An arginine sits at the end of a strand on the Rho-binding antiterminator from Bacteroidota, with a second arginine right beside it in the adjoining loop. That patch was part of the surface facing a 118-residue nanobody as a script edited the nanobody's sequence. Nothing here was measured: every structure and every effect on binding is a prediction.

The target, which may be one domain of the full protein: MKREPYHPISCDFHSELELLAMRGTACEIVYLDEKDQTRTITDQIADLYTRRKEEFLLLRNGLTIRLDRLVSVNGMALKNYC

The starting nanobody: QVQLQESGGGLVQAGGSLRLSCAASAAIDSDYIMGWYRQAPGKERAAAAAARGDRTIYAADSVKGRFTISRDNAKNTVYLQMNSLKPEDTAVYYCAAEGEEPVVDFYWGQGTQVTVSS

The two are predicted to dock like this:
């Protein structure tokens, strides 16, 4: 898969992710995988971090997702902010 | 193709301590996450502690104050100091390291058994 440039997500969406990570509750996360296929997982957000000017979340199970690969979290759709 | 090799597991009495080591076959950038995960019998594998650089970025509530993660980047090694061990800490402990892709599972070691007897 070709690596696309990172497009930052909205501040409002990022703030919602921060609240979810602080609460430590399991979230339903829908994201696009390396083959651009939609995947769904339910897990806790262990951390939100920036690496080389790209923003990521870490799930408790070890999966890391660049934030612009997210489709929705707990039904909150990323596309509604772009 | 990073290979991770854990060591230091074993049997220990409750209240005791163990130090786990994980050596990586190649250098892992300090900006990347390395950590320790564990899988207890009948449960899913879950994060115990994780670090980025020399900073702890995650520790499970059940281990806070008892487990300390540290990292020696010159040796490509991460450590888990486990103090005040409890029987519920019994699990297979896996070393993990972050990969390069935008969406990635970790590189995983083979696991080392830690058994805490009462």

Residues are numbered sequentially along each chain, without an antibody numbering scheme, and all edits are to the nanobody. Each variant was built on, and compared with, the best design up to that point, the incumbent. The first incumbent was the starting design, which could not be placed on the target with confidence.

D31→E + Y32→A, both in CDR1, was predicted to be detrimental to binding. The pair lengthened an acidic side chain and cut an aromatic ring down to a methyl group. Neither the incumbent nor the variant had a reliable pose, so there were no contacts to explain the decline.

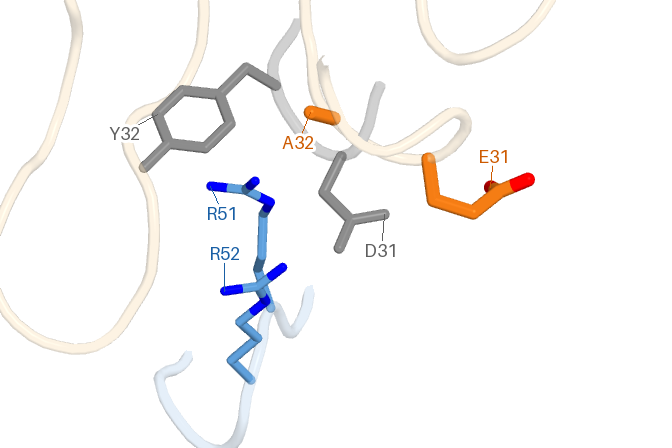
D31→E + Y32→A near target R51 and R52, with old side chains in gray, new ones in orange and target residues in blue. In every panel, a dashed line is a polar contact in that particular model; the text counts only contacts that most of the models share.

With R52→Q in CDR2 + V104→S in CDR3, the nanobody was expected to bind far better. A defined pose emerged. The new Q52 rested against target Y49 and hydrogen-bonded to the backbone of target T50. The new S104 paired backbone to backbone with target T64, as neighboring strands do in a sheet, and its hydroxyl offered hydrogen bonding that valine cannot. Removing a positive charge near the target's arginines may also have helped, though neither edit was tested alone. Both were carried forward in the new incumbent.

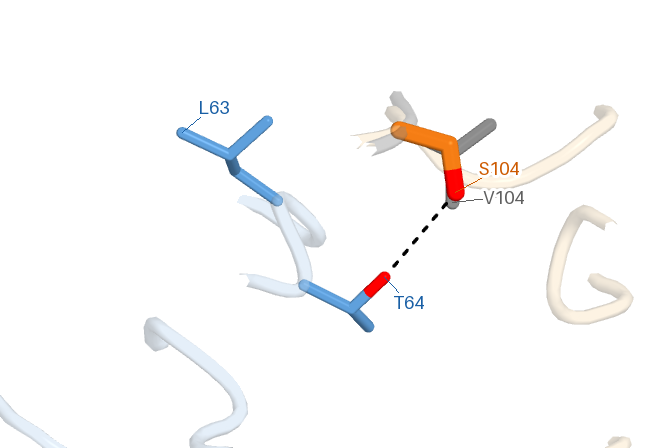
V104→S beside target L63 and T64.

For D29→E + Y32→K in CDR1, the forecast was strongly unfavorable. In the incumbent, the nanobody's D29 formed a salt bridge with target R52, and its Y32 lay against target R51 and R52. The variant no longer settled into a trustworthy pose. Glutamate preserves the negative charge, so the likelier culprit was the lysine, which brought a positive charge to a spot flanked by arginines.

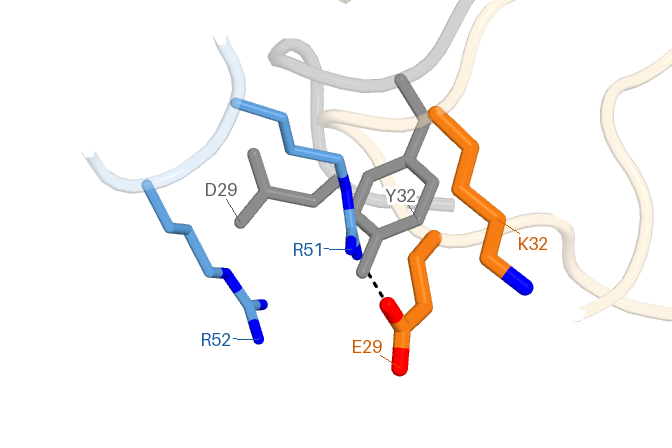
D29→E + Y32→K with target R51 and R52.

D29→E + I33→V, also in CDR1, was computed to be detrimental. E29 kept the salt bridge to target R52, and V33 still touched target Y49 as the isoleucine had. Elsewhere, the nanobody's D31 gained a salt bridge to target R52, and its A47 a backbone hydrogen bond with target R60. However, its Y32 left target R52, its Q52 left target Y49, and its R55 lost a salt bridge to target D47. The smaller valine may have fitted less snugly, but this mixed exchange gave no clear cause.

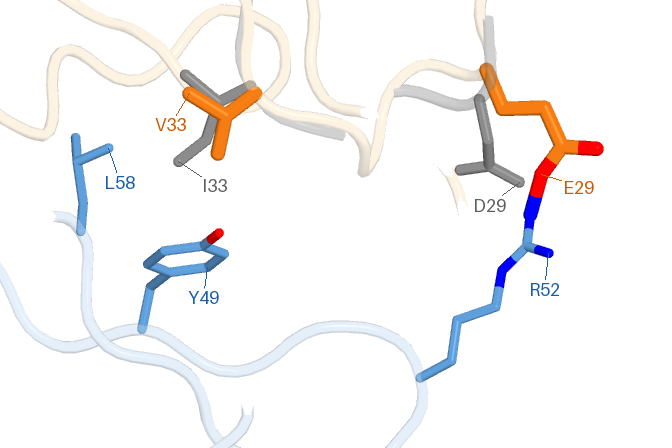
D29→E + I33→V with target Y49, R52 and L58.

Given Y32→K + I33→V, the model had the nanobody binding far worse. V33 again stayed against target Y49. K32 retained contact with target R51 but not R52, and its charge sat close to that of R51. The nanobody's D29 and D31 both formed salt bridges to that arginine, while its R55 and I57 lost hold of target D47. Repulsion was a plausible cause, and the extra salt bridges evidently did not make up for the losses.

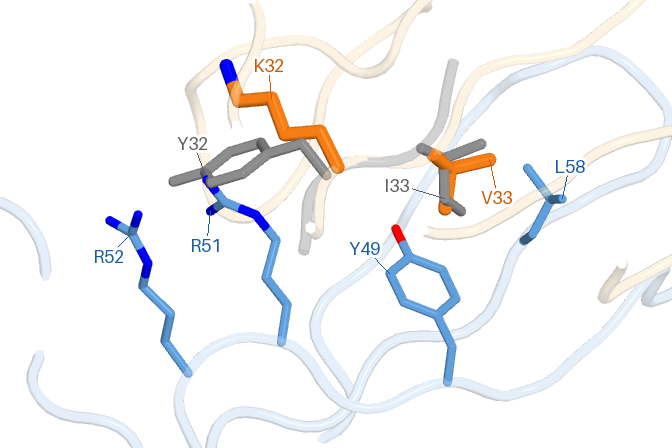
Y32→K + I33→V with target Y49, R51, R52 and L58.

Y32→G + G99→A came out as strongly unfavorable in the prediction. In CDR3, A99 kept the backbone hydrogen bond that glycine had made to target R51. In CDR1, G32 only grazed that arginine, where the tyrosine had covered both target R51 and R52. The nanobody's contacts with target D47 weakened too, as R55 and I57 let go. No charge was added this time, which suggested that the ring itself mattered, perhaps as a flat surface for arginine to lie against.

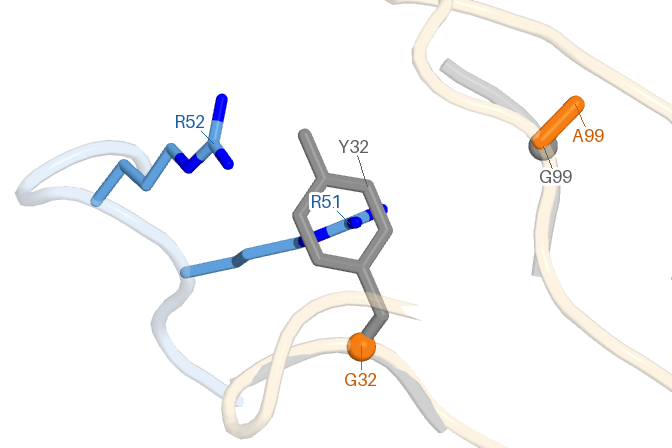
Y32→G + G99→A with target R51 and R52.

D29→E + F106→P was predicted to be beneficial. E29 preserved the salt bridge to target R52. In CDR3, F106 had leaned on target L58 and G62, whereas the compact proline touched only G62. The nanobody's D31 moved against both target R51 and R52, forming a salt bridge with the latter. The contacts between nanobody Y32 and target R52, nanobody Q52 and target Y49, and nanobody R55 and target D47 were lost.

Much the same rearrangement had accompanied D29→E + I33→V, so it could hardly explain the gain. Proline restricts the backbone and may have steadied CDR3, but its effect was not isolated. This variant became the incumbent, adding E29 and P106 to Q52 and S104.

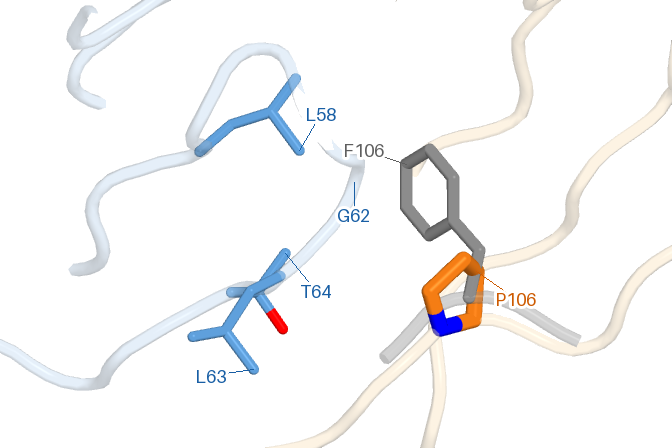
F106→P with target L58, G62, L63 and T64.

With E100→D + D105→E in CDR3, the nanobody was expected to bind about equally well. E100 had only skimmed target R3 and R51, while the shorter D100 formed salt bridges to both and a backbone hydrogen bond to R3. E105 settled more fully against target L63 than the aspartate had. Meanwhile, the nanobody's P102 and V103 lost their contacts with target E34, which may have offset the gains. The incumbent stayed.

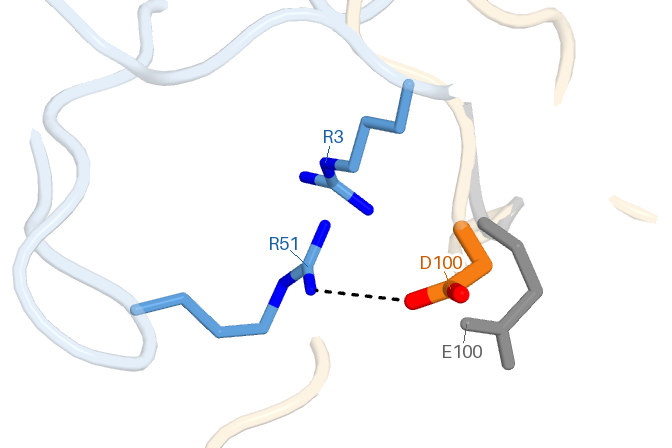
E100→D with target R3 and R51.

For Y32→K + E100→D, the computed effect was strongly unfavorable. The incumbent's Y32 both lay against target R51 and hydrogen-bonded to it, and lysine kept the contact without the bond. D100 found no lasting partner this time. The nanobody's E29 and D31 gained salt bridges to target R51, but its E98 lost one. Since E100→D had been tolerated in the previous variant, suspicion fell mainly on the lysine.

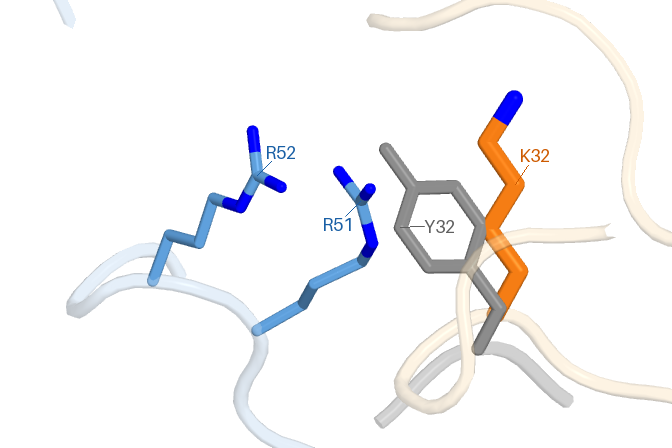
Y32→K with target R51 and R52.

Y32→K + Q52→I was modelled as detrimental to binding. K32 again placed its charge near target R51 and gave up the tyrosine's hydrogen bond. In CDR2, I52 rested on target Y49, but a hydrocarbon side chain could not reproduce glutamine's hydrogen bond to the backbone of target T50. The decline was milder than with the earlier lysine variants, possibly because of new contacts such as those of nanobody I52 with target Y49 and nanobody I33 with target L58.

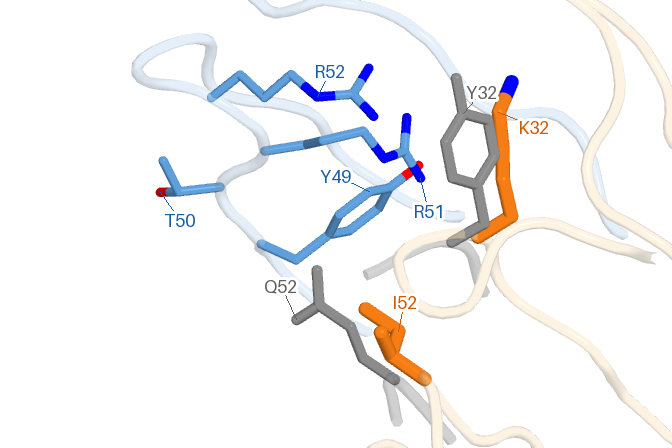
Y32→K + Q52→I with target Y49, T50, R51 and R52.

Once D31→W + Y32→R was made, the nanobody was predicted to bind far worse. D31 had touched both target R51 and R52 and formed a salt bridge with R52, while Y32 had engaged R51. The variant could not be positioned reliably at all. Trading an acid for a bulky ring and adding an arginine next door probably left CDR1 badly matched to this positive patch.

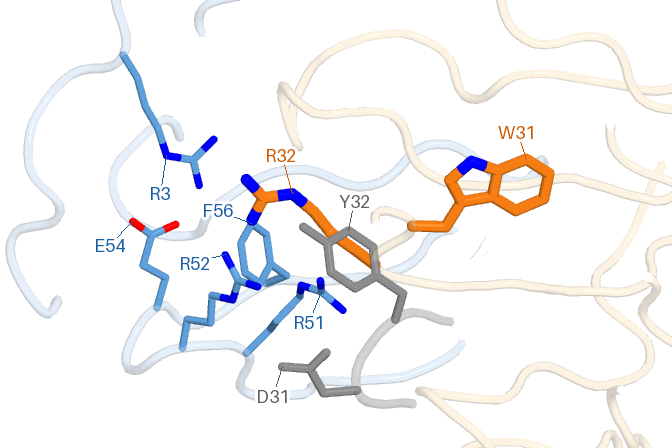
D31→W + Y32→R with target R3, R51, R52, E54 and F56.

I57→V + G99→I had an unfavorable forecast. In CDR2, V57 still met target D47, and in CDR3, I99 brushed target R51 as lightly as glycine had. Farther away, the nanobody's D31 lost some of its contact with target R52, and its E101 moved off target E34. A branched side chain might have constrained the loop where glycine had left it free, but the contacts did not account for the result.

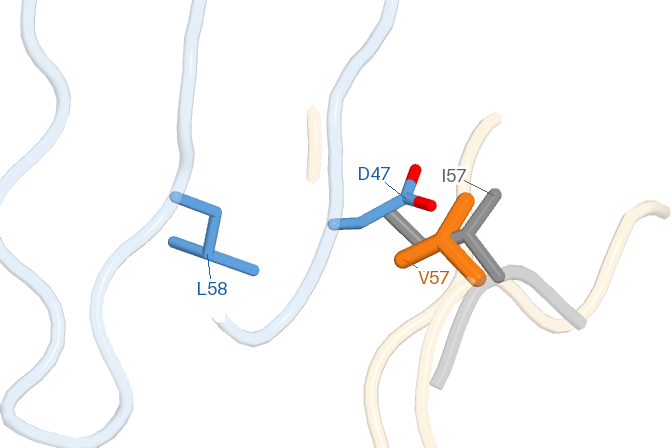
I57→V with target D47 and L58.

P102→T + S104→E in CDR3 was computed to be detrimental. Like the proline, T102 touched target R3 and R66 and paired with the backbone of R66, and it exchanged a close fit against target E34 for hydrogen bonds to it. E104 maintained the backbone pairing with target T64 but lost the hydrogen bond from serine's side chain. The loss of either proline's rigidity or serine's hydroxyl could have been responsible.

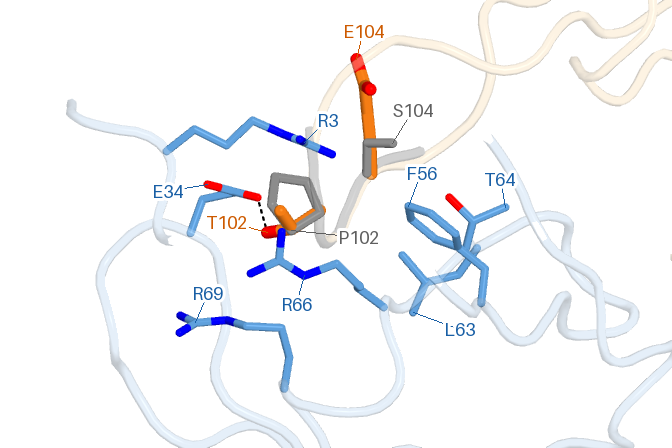
P102→T + S104→E with target R3, E34, T64, R66 and R69.

With I33→V + S104→N, the nanobody was expected to bind worse. V33 remained against target Y49. N104 held on to the backbone pairing with target T64 but none of serine's other hydrogen bonding, and the nanobody's P102 shifted from target E34 toward R69. Both larger replacements for S104 had now lost its side-chain bond, suggesting that a short hydroxyl suited the spot. Still, I33→V had appeared only in poorer variants and may have shared the blame.

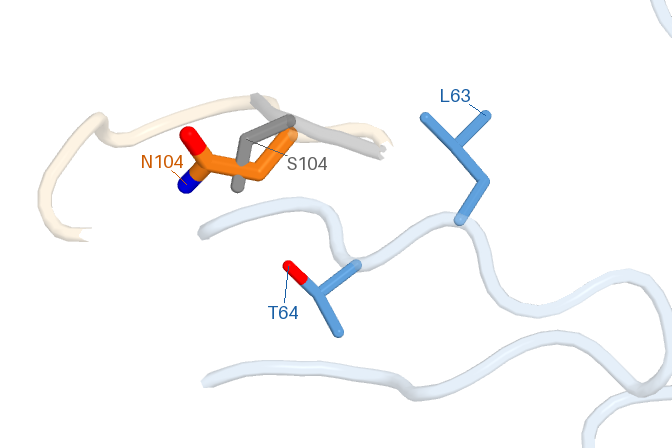
S104→N with target L63 and T64.

For Q52→L + P106→H, the prediction was strongly unfavorable. L52 made only glancing contact with target Y49 and T50, and glutamine's hydrogen bond to the T50 backbone was gone. H106 stayed against target G62 and even hydrogen-bonded to its backbone. Yet the nanobody's Y32 lost its hydrogen bond to target R51, its I57 left target D47, and its Y58 no longer lay against target R60. The interface seemed to have loosened broadly, and either edit could have been the cause.

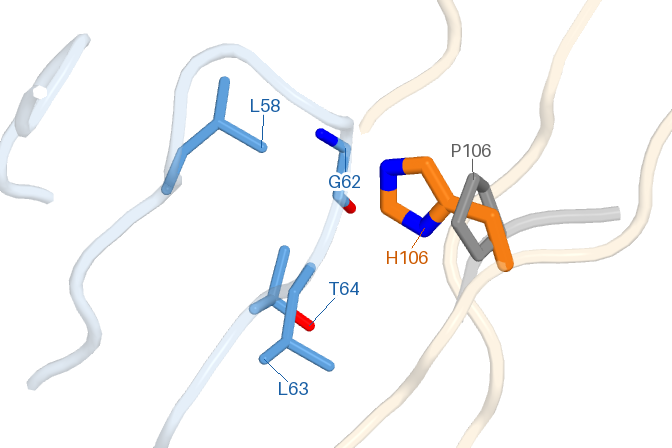
P106→H with target L58, G62, L63 and T64.

Y58→K + E100→N was predicted to be roughly neutral for binding. In CDR2, Y58 had nestled against target A46 and R60 and hydrogen-bonded to R60, whereas K58 merely brushed target M22. N100 improved on glutamate's faint contacts, with a backbone hydrogen bond to target R3 and a hydrogen bond to target R51. The nanobody's R55 also recovered its salt bridge to target D47. Gains and losses may have cancelled, and the incumbent was kept.

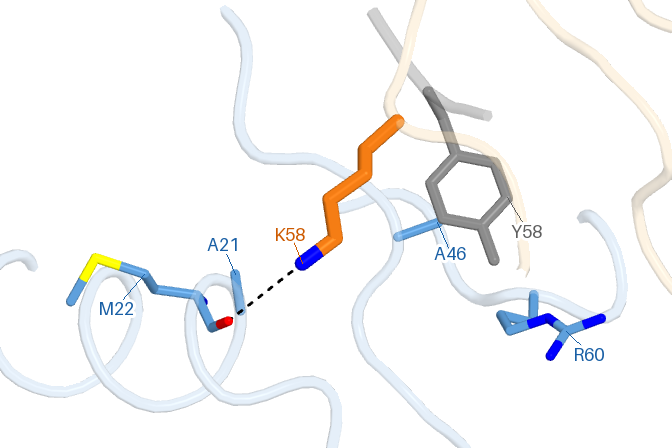
Y58→K with target A21, M22, A46 and R60.

The best design overall was therefore the one carrying D29→E + R52→Q + V104→S + F106→P. It had a confidently modelled interface and was predicted to bind far better than the start.

Its sequence: QVQLQESGGGLVQAGGSLRLSCAASAAIESDYIMGWYRQAPGKERAAAAAAQGDRTIYAADSVKGRFTISRDNAKNTVYLQMNSLKPEDTAVYYCAAEGEEPVSDPYWGQGTQVTVSS

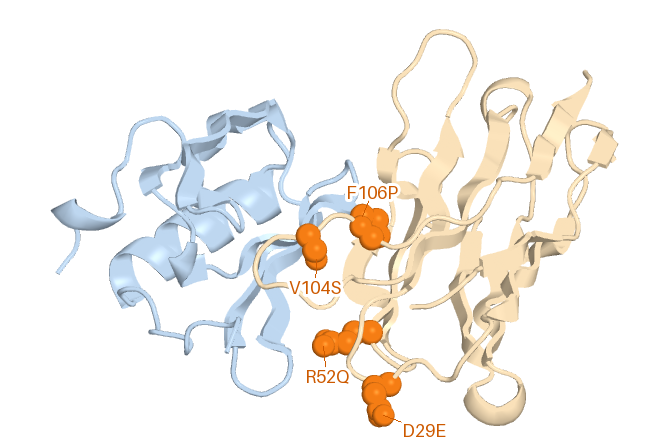
The final complex, with the target in pale blue, the nanobody in pale orange and the side chains that differ from the start as orange spheres.

Because the edits came in pairs, the lessons about single positions are inferences. At target R51 and R52, the predictions favor acids at nanobody positions 29, 31 and 98, with a tyrosine at 32. Along the same target strand, they favor isoleucine at nanobody position 33 against Y49, and a neutral, polar glutamine at 52 to reach the backbone of T50.

On the target's T64 to R66 strand, they favor backbone pairing with CDR3, with proline at nanobody position 102 and a small serine at 104. Between these, the hydrophobic V103 meets target Y31, I65 and R69, and just beyond them a proline at 106 suits target G62. The nanobody's framework Y37 and A47, together with I57 and Y58 in CDR2, complete the interface around target D47 and R60 to G62, although Y58 could be replaced in one pairing at no clear predicted cost. Nanobody positions 100 and 105 appeared tolerant of the acidic or polar swaps tried.

The predictions argue most consistently against replacing the nanobody's Y32, whether with a positive side chain or a tiny one. They also disfavor hydrophobic side chains at its position 52, larger ones at 99 and 104, and valine at 33. Above all, they favor a binder that meets the target's arginine pair with acids and an aromatic ring, and keeps its own positive charges away.